Design review of a minibinder against DNA topoisomerase

The target is an ATP-hydrolyzing DNA topoisomerase, and the sequence used here may be just one domain of it.

Target sequence: MDEDERQMRQQLMLHEALVQAMDRRDEVFKVIEDSQDMDEAIRRVGQLLGLGELGSRAVLELQAKAFTRDRRQAIASFAEELRSRLPDGR

Starting binder, 68 residues: SPEAIRRTIERAERVYDREVAKGGLSKETQRKLSMLFVYIILYRAGEPTLYTPEELAEKAERIIAELQ

Co-folded model of the target and the binder:
């Protein structure tokens, strides 16, 4: 696989994980609140959103400012741009 | 140095925030910002499986330079 394509797929996965987390923020925060530590939160966020470890860790690194409508839209637009550039993007 | 890397990432955050706030971004600028955002997130995650902190700072600095 082309290394540039691998990097773009990783970036797409991360952007999509963040958008999904923002769209389901109430569920995400409930899971985090119910978790005893970071390791549990990573696992439970991943189970909630269907993410691997890297995506789950990225979700937990979102800052509150990322949830404004313009920043959510920017992240979603970046995801769409990345998807349009990938061969198997749908 | 770790401090220089941290300062680069902090500057990357400021550049990202500034550019997003402008609105009306070209597709090329959007792509650069999407890459910059991921590098910032990977740095914060503390376990970059693909890039070292040094590599993240280098990639971020290149994008910062292209946007300024």
């Amino acid at each position: 696989m082309d290394e540039d394509e691998r990097q773009m797929r990783q970036q797409l996965m991360l952007h999509e994980a963040l958008v999904q987390a923002m769209d389901r923020r109430d569920e995400v925060f409930k899971v985090i609140e119910d978790s005893q530590d970071m390791d549990e939160a990573i696992r439970r966020v991943g189970q909630l959103l269907g993410l691997g470890e890297l995506g789950s860790r990225a979700v937990l690194e979102l800052q509150a400012k990322a949830f404004t409508r313009d920043r959510r839209q920017a992240i979603a637009s970046f995801a769409e741009e990345l998807r349009s550039r990938l061969p198997d993007g749908r | 140095s770790p401090e220089a890397i941290r300062r680069t990432i902090e500057r990357a955050e400021r550049v990202y925030d500034r550019e997003v706030a402008k609105g009306g971004l070209s597709k090329e600028t959007q792509r650069k910002l999407s890459m910059l955002f991921v590098y910032i997130i990977l740095y914060r995650a503390g376990e970059p499986t693909l890039y070292t902190p040094e590599e993240l700072a280098e990639k971020a600095e290149r994008i910062i330079a292209e946007l300024q």

The site is mostly helical. The target offers hydrophobic side chains at L14, L18, L54, A58, I75 and F78, along with polar and charged ones that include Q7, Q11, E61, Q63, K65 and R71. The binder meets it with two helices and the loop after the second. All structures and changes in binding described here come from computation, not experiment. Each trial makes one or two swaps in the parent sequence, meaning the best design so far.

Trial 1 makes Q30→A in helix 2, and predicted binding is about the same. Alanine rests against the target's F78 as glutamine does, so the amide appears to add little. The parent sequence stays.

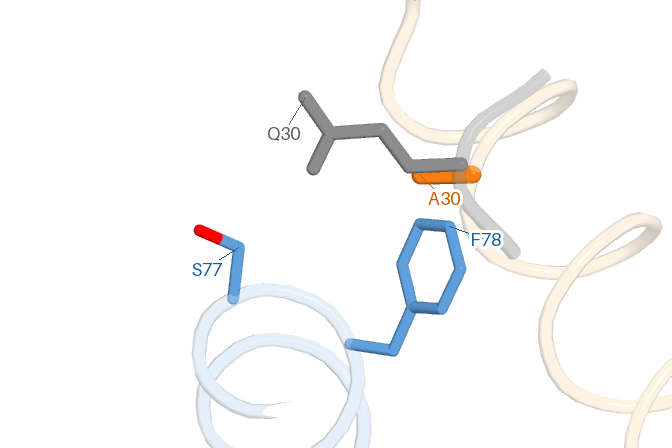
Q30→A is shown with target S77 and F78, with the old side chain in gray, the new one in orange and target residues in blue. These views use one predicted model apiece and draw its polar contacts as dashes; the text goes by what most predictions agree on, which may be fewer bonds.

Trial 2 tries Q30→F, again with no real change in computed binding. The ring lies against the target's A74 instead of F78, which may be an even trade. The swap is not kept.

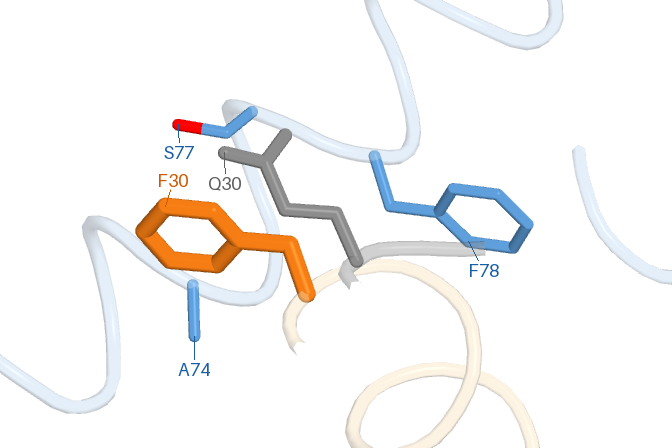
Q30→F is shown with target A74, S77 and F78.

Trial 3 pairs R44→K in helix 2 with Y51→Q in the following loop, and predicted affinity holds level. Lysine stays against the target's E61 but loses arginine's hydrogen bond to Q63. Glutamine only grazes the target's Q7, to which tyrosine hydrogen-bonds. Neither bond seems essential, and the parent sequence stands.

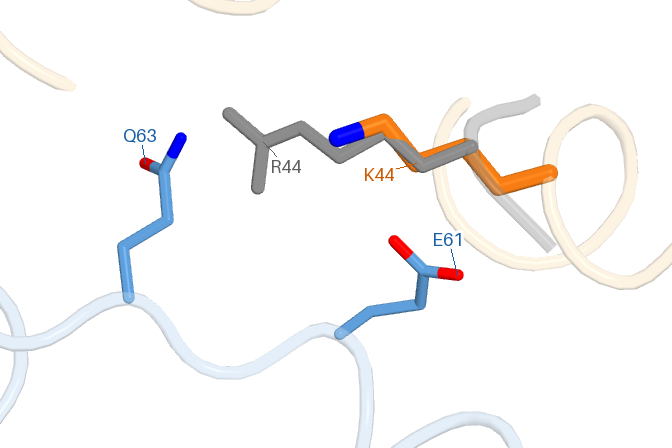
R44→K is shown with target E61 and Q63.

Trial 4 combines D17→P in helix 1 with L33→V in helix 2, and predicted binding is weaker. In the parent sequence, D17 forms salt bridges with the target's K65 and R71, and the binder's L33 leans on target F78. The variant cannot be placed reliably, so its contacts are unknown. Proline removes a charge and tends to break helices, while valine shortens a hydrophobic side chain. Either could be responsible, and both are dropped.

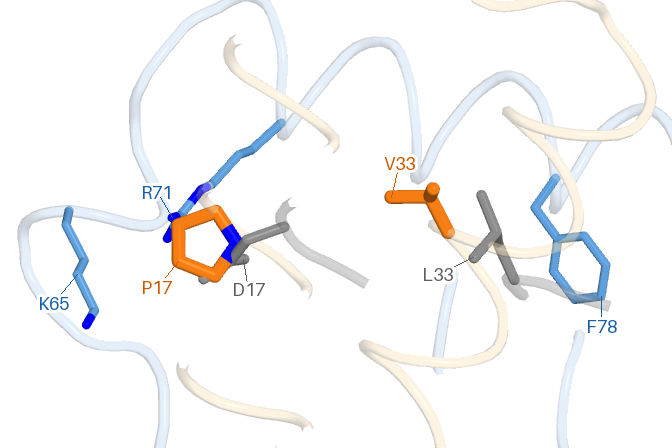
D17→P and L33→V are shown with target K65, R71 and F78.

Trial 5, I9→F in helix 1 with T49→S in the loop, leaves computed binding about where it was. Position 9 has no stable contact with the target in either form, and serine gives up only a faint touch on target Q10. Neither swap is kept.

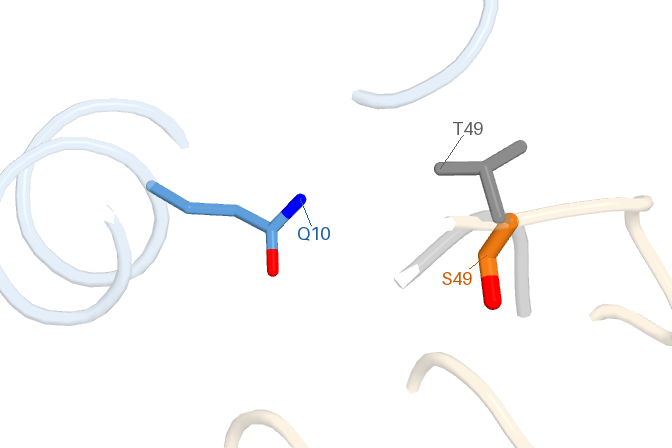
T49→S is shown with target Q10.

Trial 6 makes M35→A in helix 2 and is favored by the calculation. Both side chains merely brush the target's Q11, so their direct contacts do not explain the gain. The binder's F37 now also meets target H15, and a small, helix-friendly alanine may let the helix settle better. A35 enters the parent sequence.

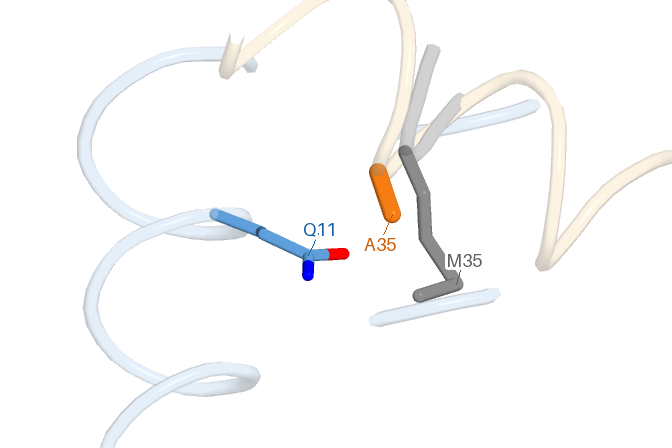
M35→A is shown with target Q11.

With V20→I in helix 1, trial 7 gives higher predicted affinity. Valine sits against the target's A74, whereas isoleucine lightly touches D70, R71, A74 and F78. Elsewhere, binder R31 reaches target E81, binder I41 reaches target E61, and binder S34 hydrogen-bonds to target H15. The benefit may come from a small adjustment across the interface. I20 is carried forward.

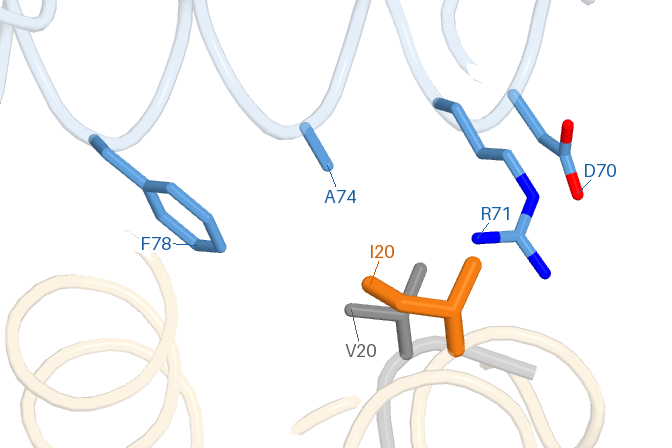
V20→I is shown with target D70, R71, A74 and F78.

Trial 8 makes D17→E, and computed binding goes down sharply. Glutamate keeps the salt bridges to the target's K65 and R71 and even adds packing against R71, so the contacts do not account for the loss. The longer, more flexible side chain may be harder to hold in place. Matching the charge is apparently not enough, and D17 stays.

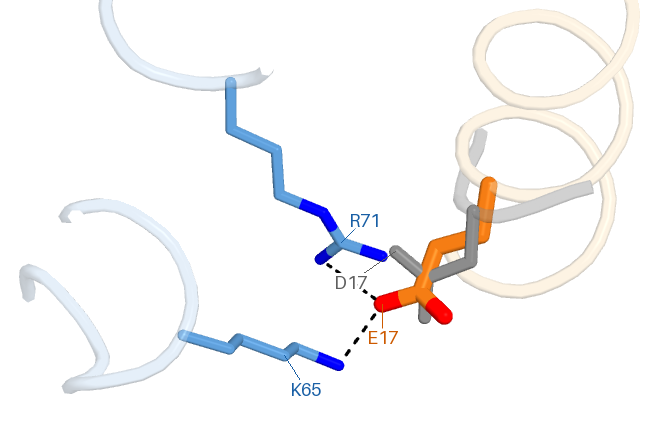
D17→E is shown with target K65 and R71.

Trial 9 joins E13→R in helix 1 to L42→S in helix 2, and predicted binding is far weaker. Arginine gains a salt bridge to the target's E61 and a hydrogen bond to its backbone. Serine, however, gives up leucine's packing against target L14 and L54, and the binder's D17 loses its bridge to target R71. These losses plausibly outweigh the new bonds, though the swaps cannot be judged separately. Both are discarded.

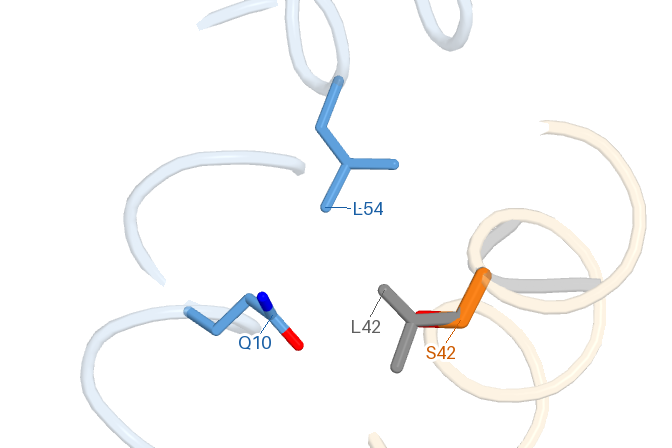
L42→S is shown with target Q10 and L54, with the old binder laid onto the new pose.

Trial 10 makes V38→S in helix 2 and L50→E in the loop, and computed binding goes up. Valine contacts the target's Q11, L14 and H15, while serine keeps only Q11. Glutamate gives up leucine's contacts with target R6 and Q10 and lies near the like-charged target E3. None of this explains a gain, though new packing elsewhere, including binder I41 against target L18, may contribute. Both swaps join the parent sequence, with the credit unresolved.

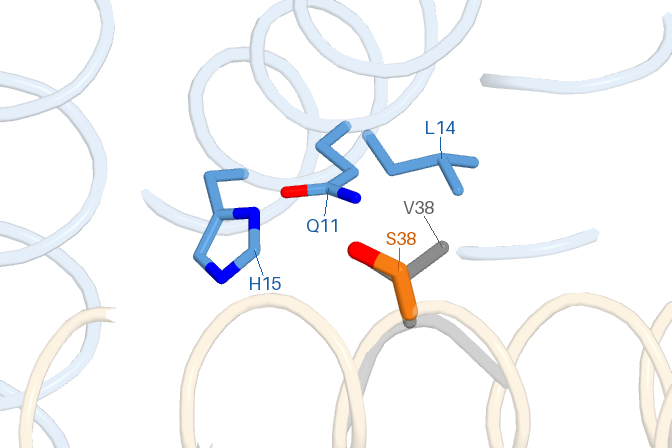
V38→S is shown with target Q11, L14 and H15.

Trial 11 reverses a charge with E50→R, and predicted affinity is essentially unchanged. Glutamate is near the target's E3, while arginine lies against the target's R6, so each has a like-charged neighbor. E50 remains.

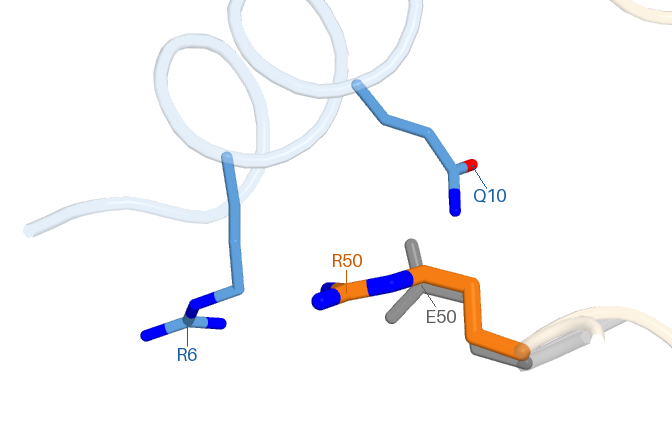
E50→R is shown with target R6 and Q10.

Trial 12 brings Q30→M and S34→A into helix 2, and predicted binding is stronger. Both old residues touch the target's F78. Methionine extends that contact to S77 and E81, alanine extends it to L82, and the binder's loop residue L25 now meets F78 too. A less polar surface around this aromatic ring is a likely reason, although neither swap is tested alone. Both are carried forward.

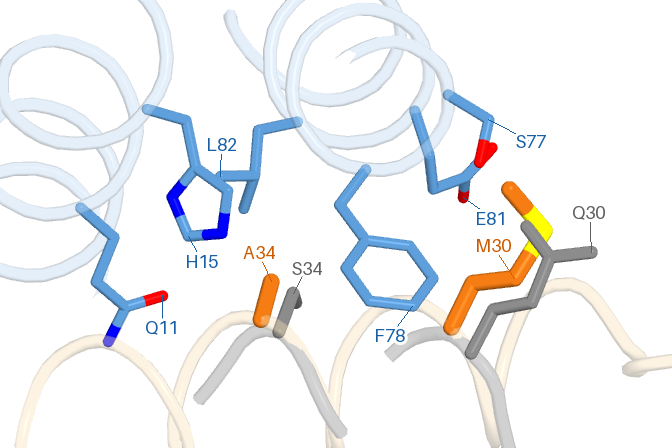
Q30→M and S34→A are shown with target Q11, H15, S77, F78, E81 and L82.

Trial 13, M30→Y with E47→Y in the loop, is strongly disfavored by the calculation. Y30 keeps the target's S77 and F78 but loses E81, and the binder's L25 and K27 come away from target F78 and E81, respectively. Y47 adds target E53 and L54 to the existing contact with R57. Disturbed packing around F78 may cost more than the loop gains. Neither swap is kept.

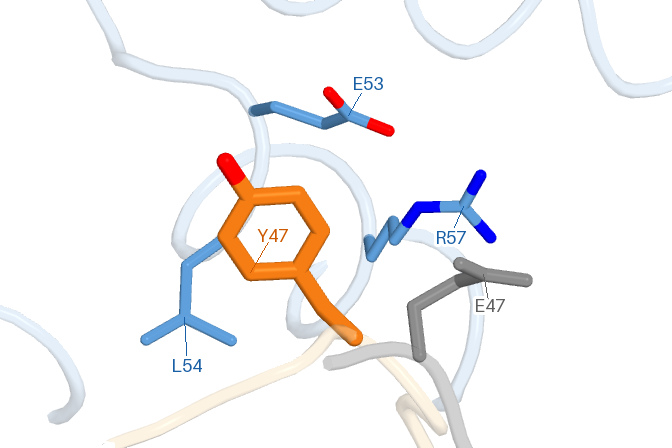
E47→Y is shown with target E53, L54 and R57.

Trial 14 makes I9→L and E47→A, with little effect on computed binding. Position 9 still makes no lasting contact, and alanine touches the target's R57 as glutamate does, suggesting that position 47 needs no charge. The parent sequence is retained.

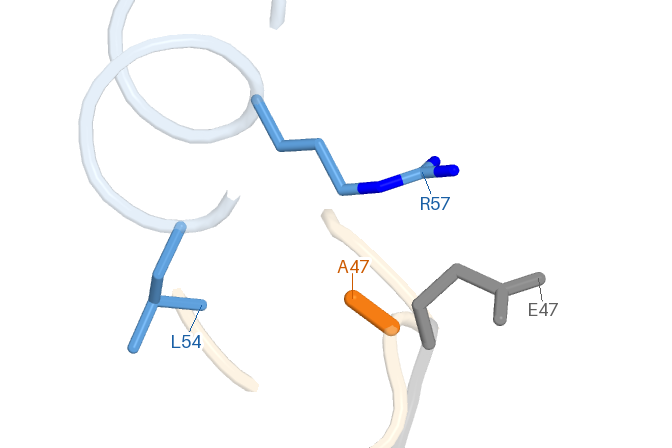
E47→A is shown with target L54 and R57.

In trial 15, Y39→S and R44→V in helix 2 give much lower predicted affinity. Beforehand, Y39 only skims the target's Q7 and Q11, while R44 engages target E61 and Q63. No trustworthy bound structure emerges for the variant. Valine lacks arginine's reach and polarity, and both new residues are less suited to a helix, but the cause is uncertain. The pair is dropped.

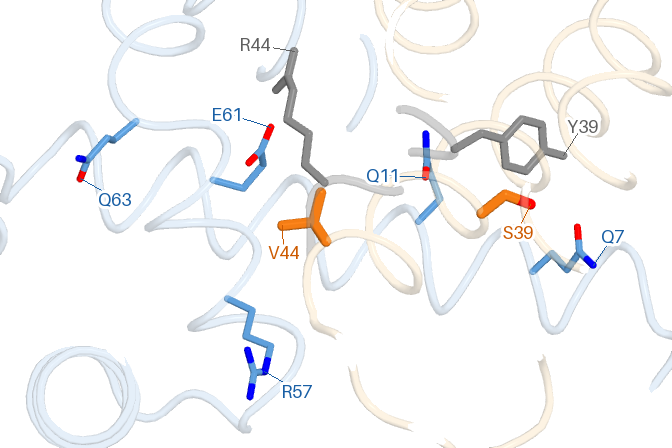
Y39→S and R44→V are shown with target Q7, Q11, R57, E61 and Q63.

Trial 16 pairs A35→Y with R44→H, and computed binding goes down steeply. Tyrosine gains packing against the target's Q7 and Q11, and histidine keeps target E61 but loses Q63. Meanwhile, the binder's I20 and L25 lose contact with target F78. Since trial 3 tolerates losing the Q63 bond, bulk at position 35 may be shifting the binder, though histidine could also contribute. Both swaps are set aside.

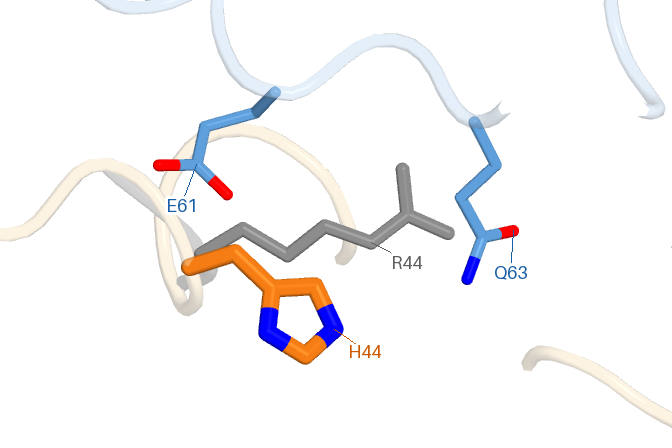
R44→H is shown with target E61 and Q63.

Trial 17 makes L25→F, in the loop between the helices, and A35→G, and the calculation shows no clear preference. Phenylalanine takes over leucine's contact with the target's F78, and glycine grazes target Q11 as alanine does. The larger ring brings no evident benefit, and the parent sequence stays.

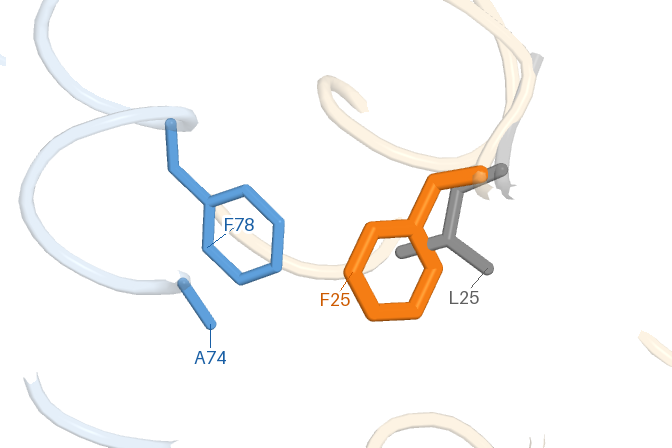
L25→F is shown with target A74 and F78.

Trial 18 combines L42→H with R44→E, and predicted binding is much weaker. The variant's placement is too uncertain to read contacts from. Histidine puts a polar ring where leucine meets the target's L14 and L54, and glutamate puts a negative charge where arginine lies against target E61. Either mismatch could explain the loss, and neither swap is kept.

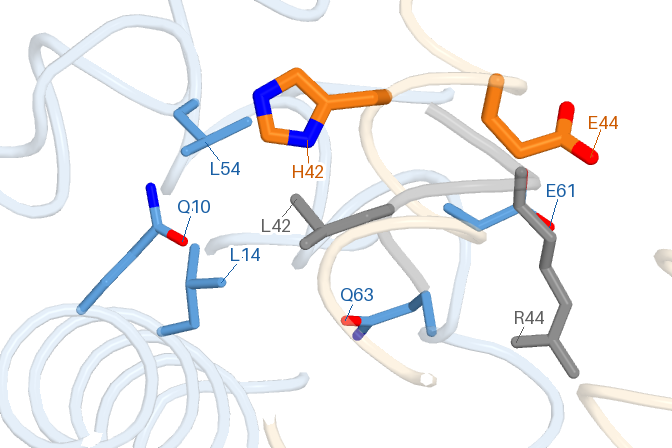
L42→H and R44→E are shown with target Q10, L14, L54, E61 and Q63.

Trial 19 makes R44→Q and E47→Y, and predicted affinity is about the same. Glutamine keeps the target's E61 without the bond to Q63, and tyrosine again spreads over target E53, L54 and R57. That Y47 is tolerated here points toward M30→Y as the trouble in trial 13, without proving it. The parent sequence is unchanged.

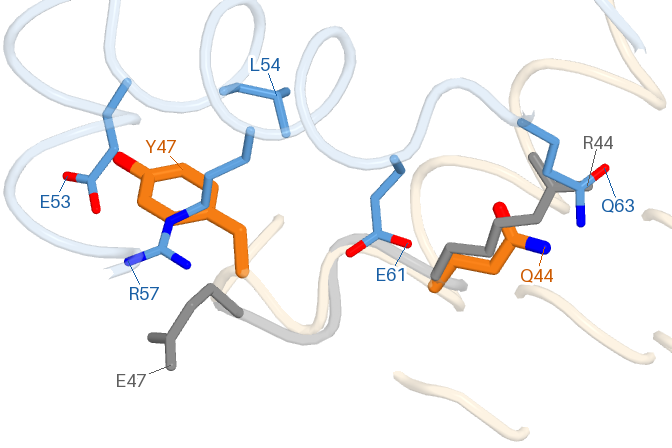
R44→Q and E47→Y are shown with target E53, L54, R57, E61 and Q63.

The best design is the one from trial 12, carrying V20→I, Q30→M, S34→A, M35→A, V38→S and L50→E. Its predicted binding is far stronger than that of the starting binder, and its interface is modelled with confidence.

Final sequence: SPEAIRRTIERAERVYDREIAKGGLSKETMRKLAALFSYIILYRAGEPTEYTPEELAEKAERIIAELQ

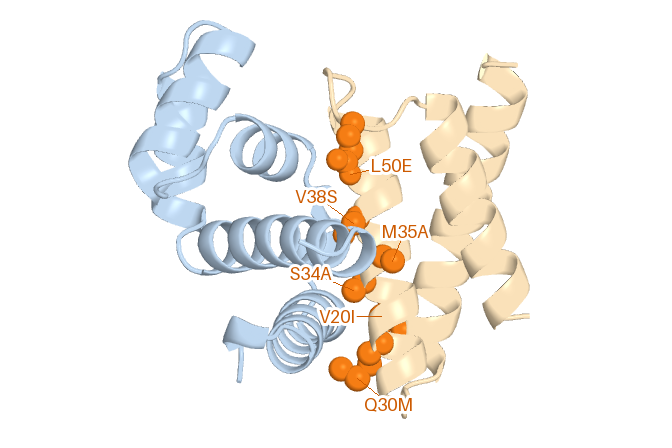
The whole final complex is shown with the target in pale blue, the binder in pale orange and the side chains that differ from the start as orange spheres.

The predictions favor a binder that surrounds the target's F78 with largely nonpolar side chains, here Y16, I20, L25, M30, L33 and A34. Further along helix 2, binder F37 covers target L18 and I75, binder I41 meets target A58, and binder L42 covers target L14 and L54. The case for Y16, F37 and I41 rests on modelled contacts alone, since they are never swapped. The calculation also prefers aspartate at binder position 17, facing the target's K65 and R71, and a small residue at 35. Binder S38 and E50 are favored as a pair, and in the final model E50 forms a salt bridge with target R6. Position 44 appears to suit a long polar side chain against target E61, whether arginine, lysine or glutamine, while positions 9 and 47 seem permissive.

The clearest thing the predictions advise against is glutamate at 17. Proline at 17, tyrosine at 30 or 35, serine or histidine at 42, and valine, histidine or glutamate at 44 are also suspect, as are arginine at 13, valine at 33 and serine at 39, although each is seen only within a disfavored pair. Extra contacts at the edge of the site are not expected to pay if they cost the binder its packing against the target's F78, L14 or L54.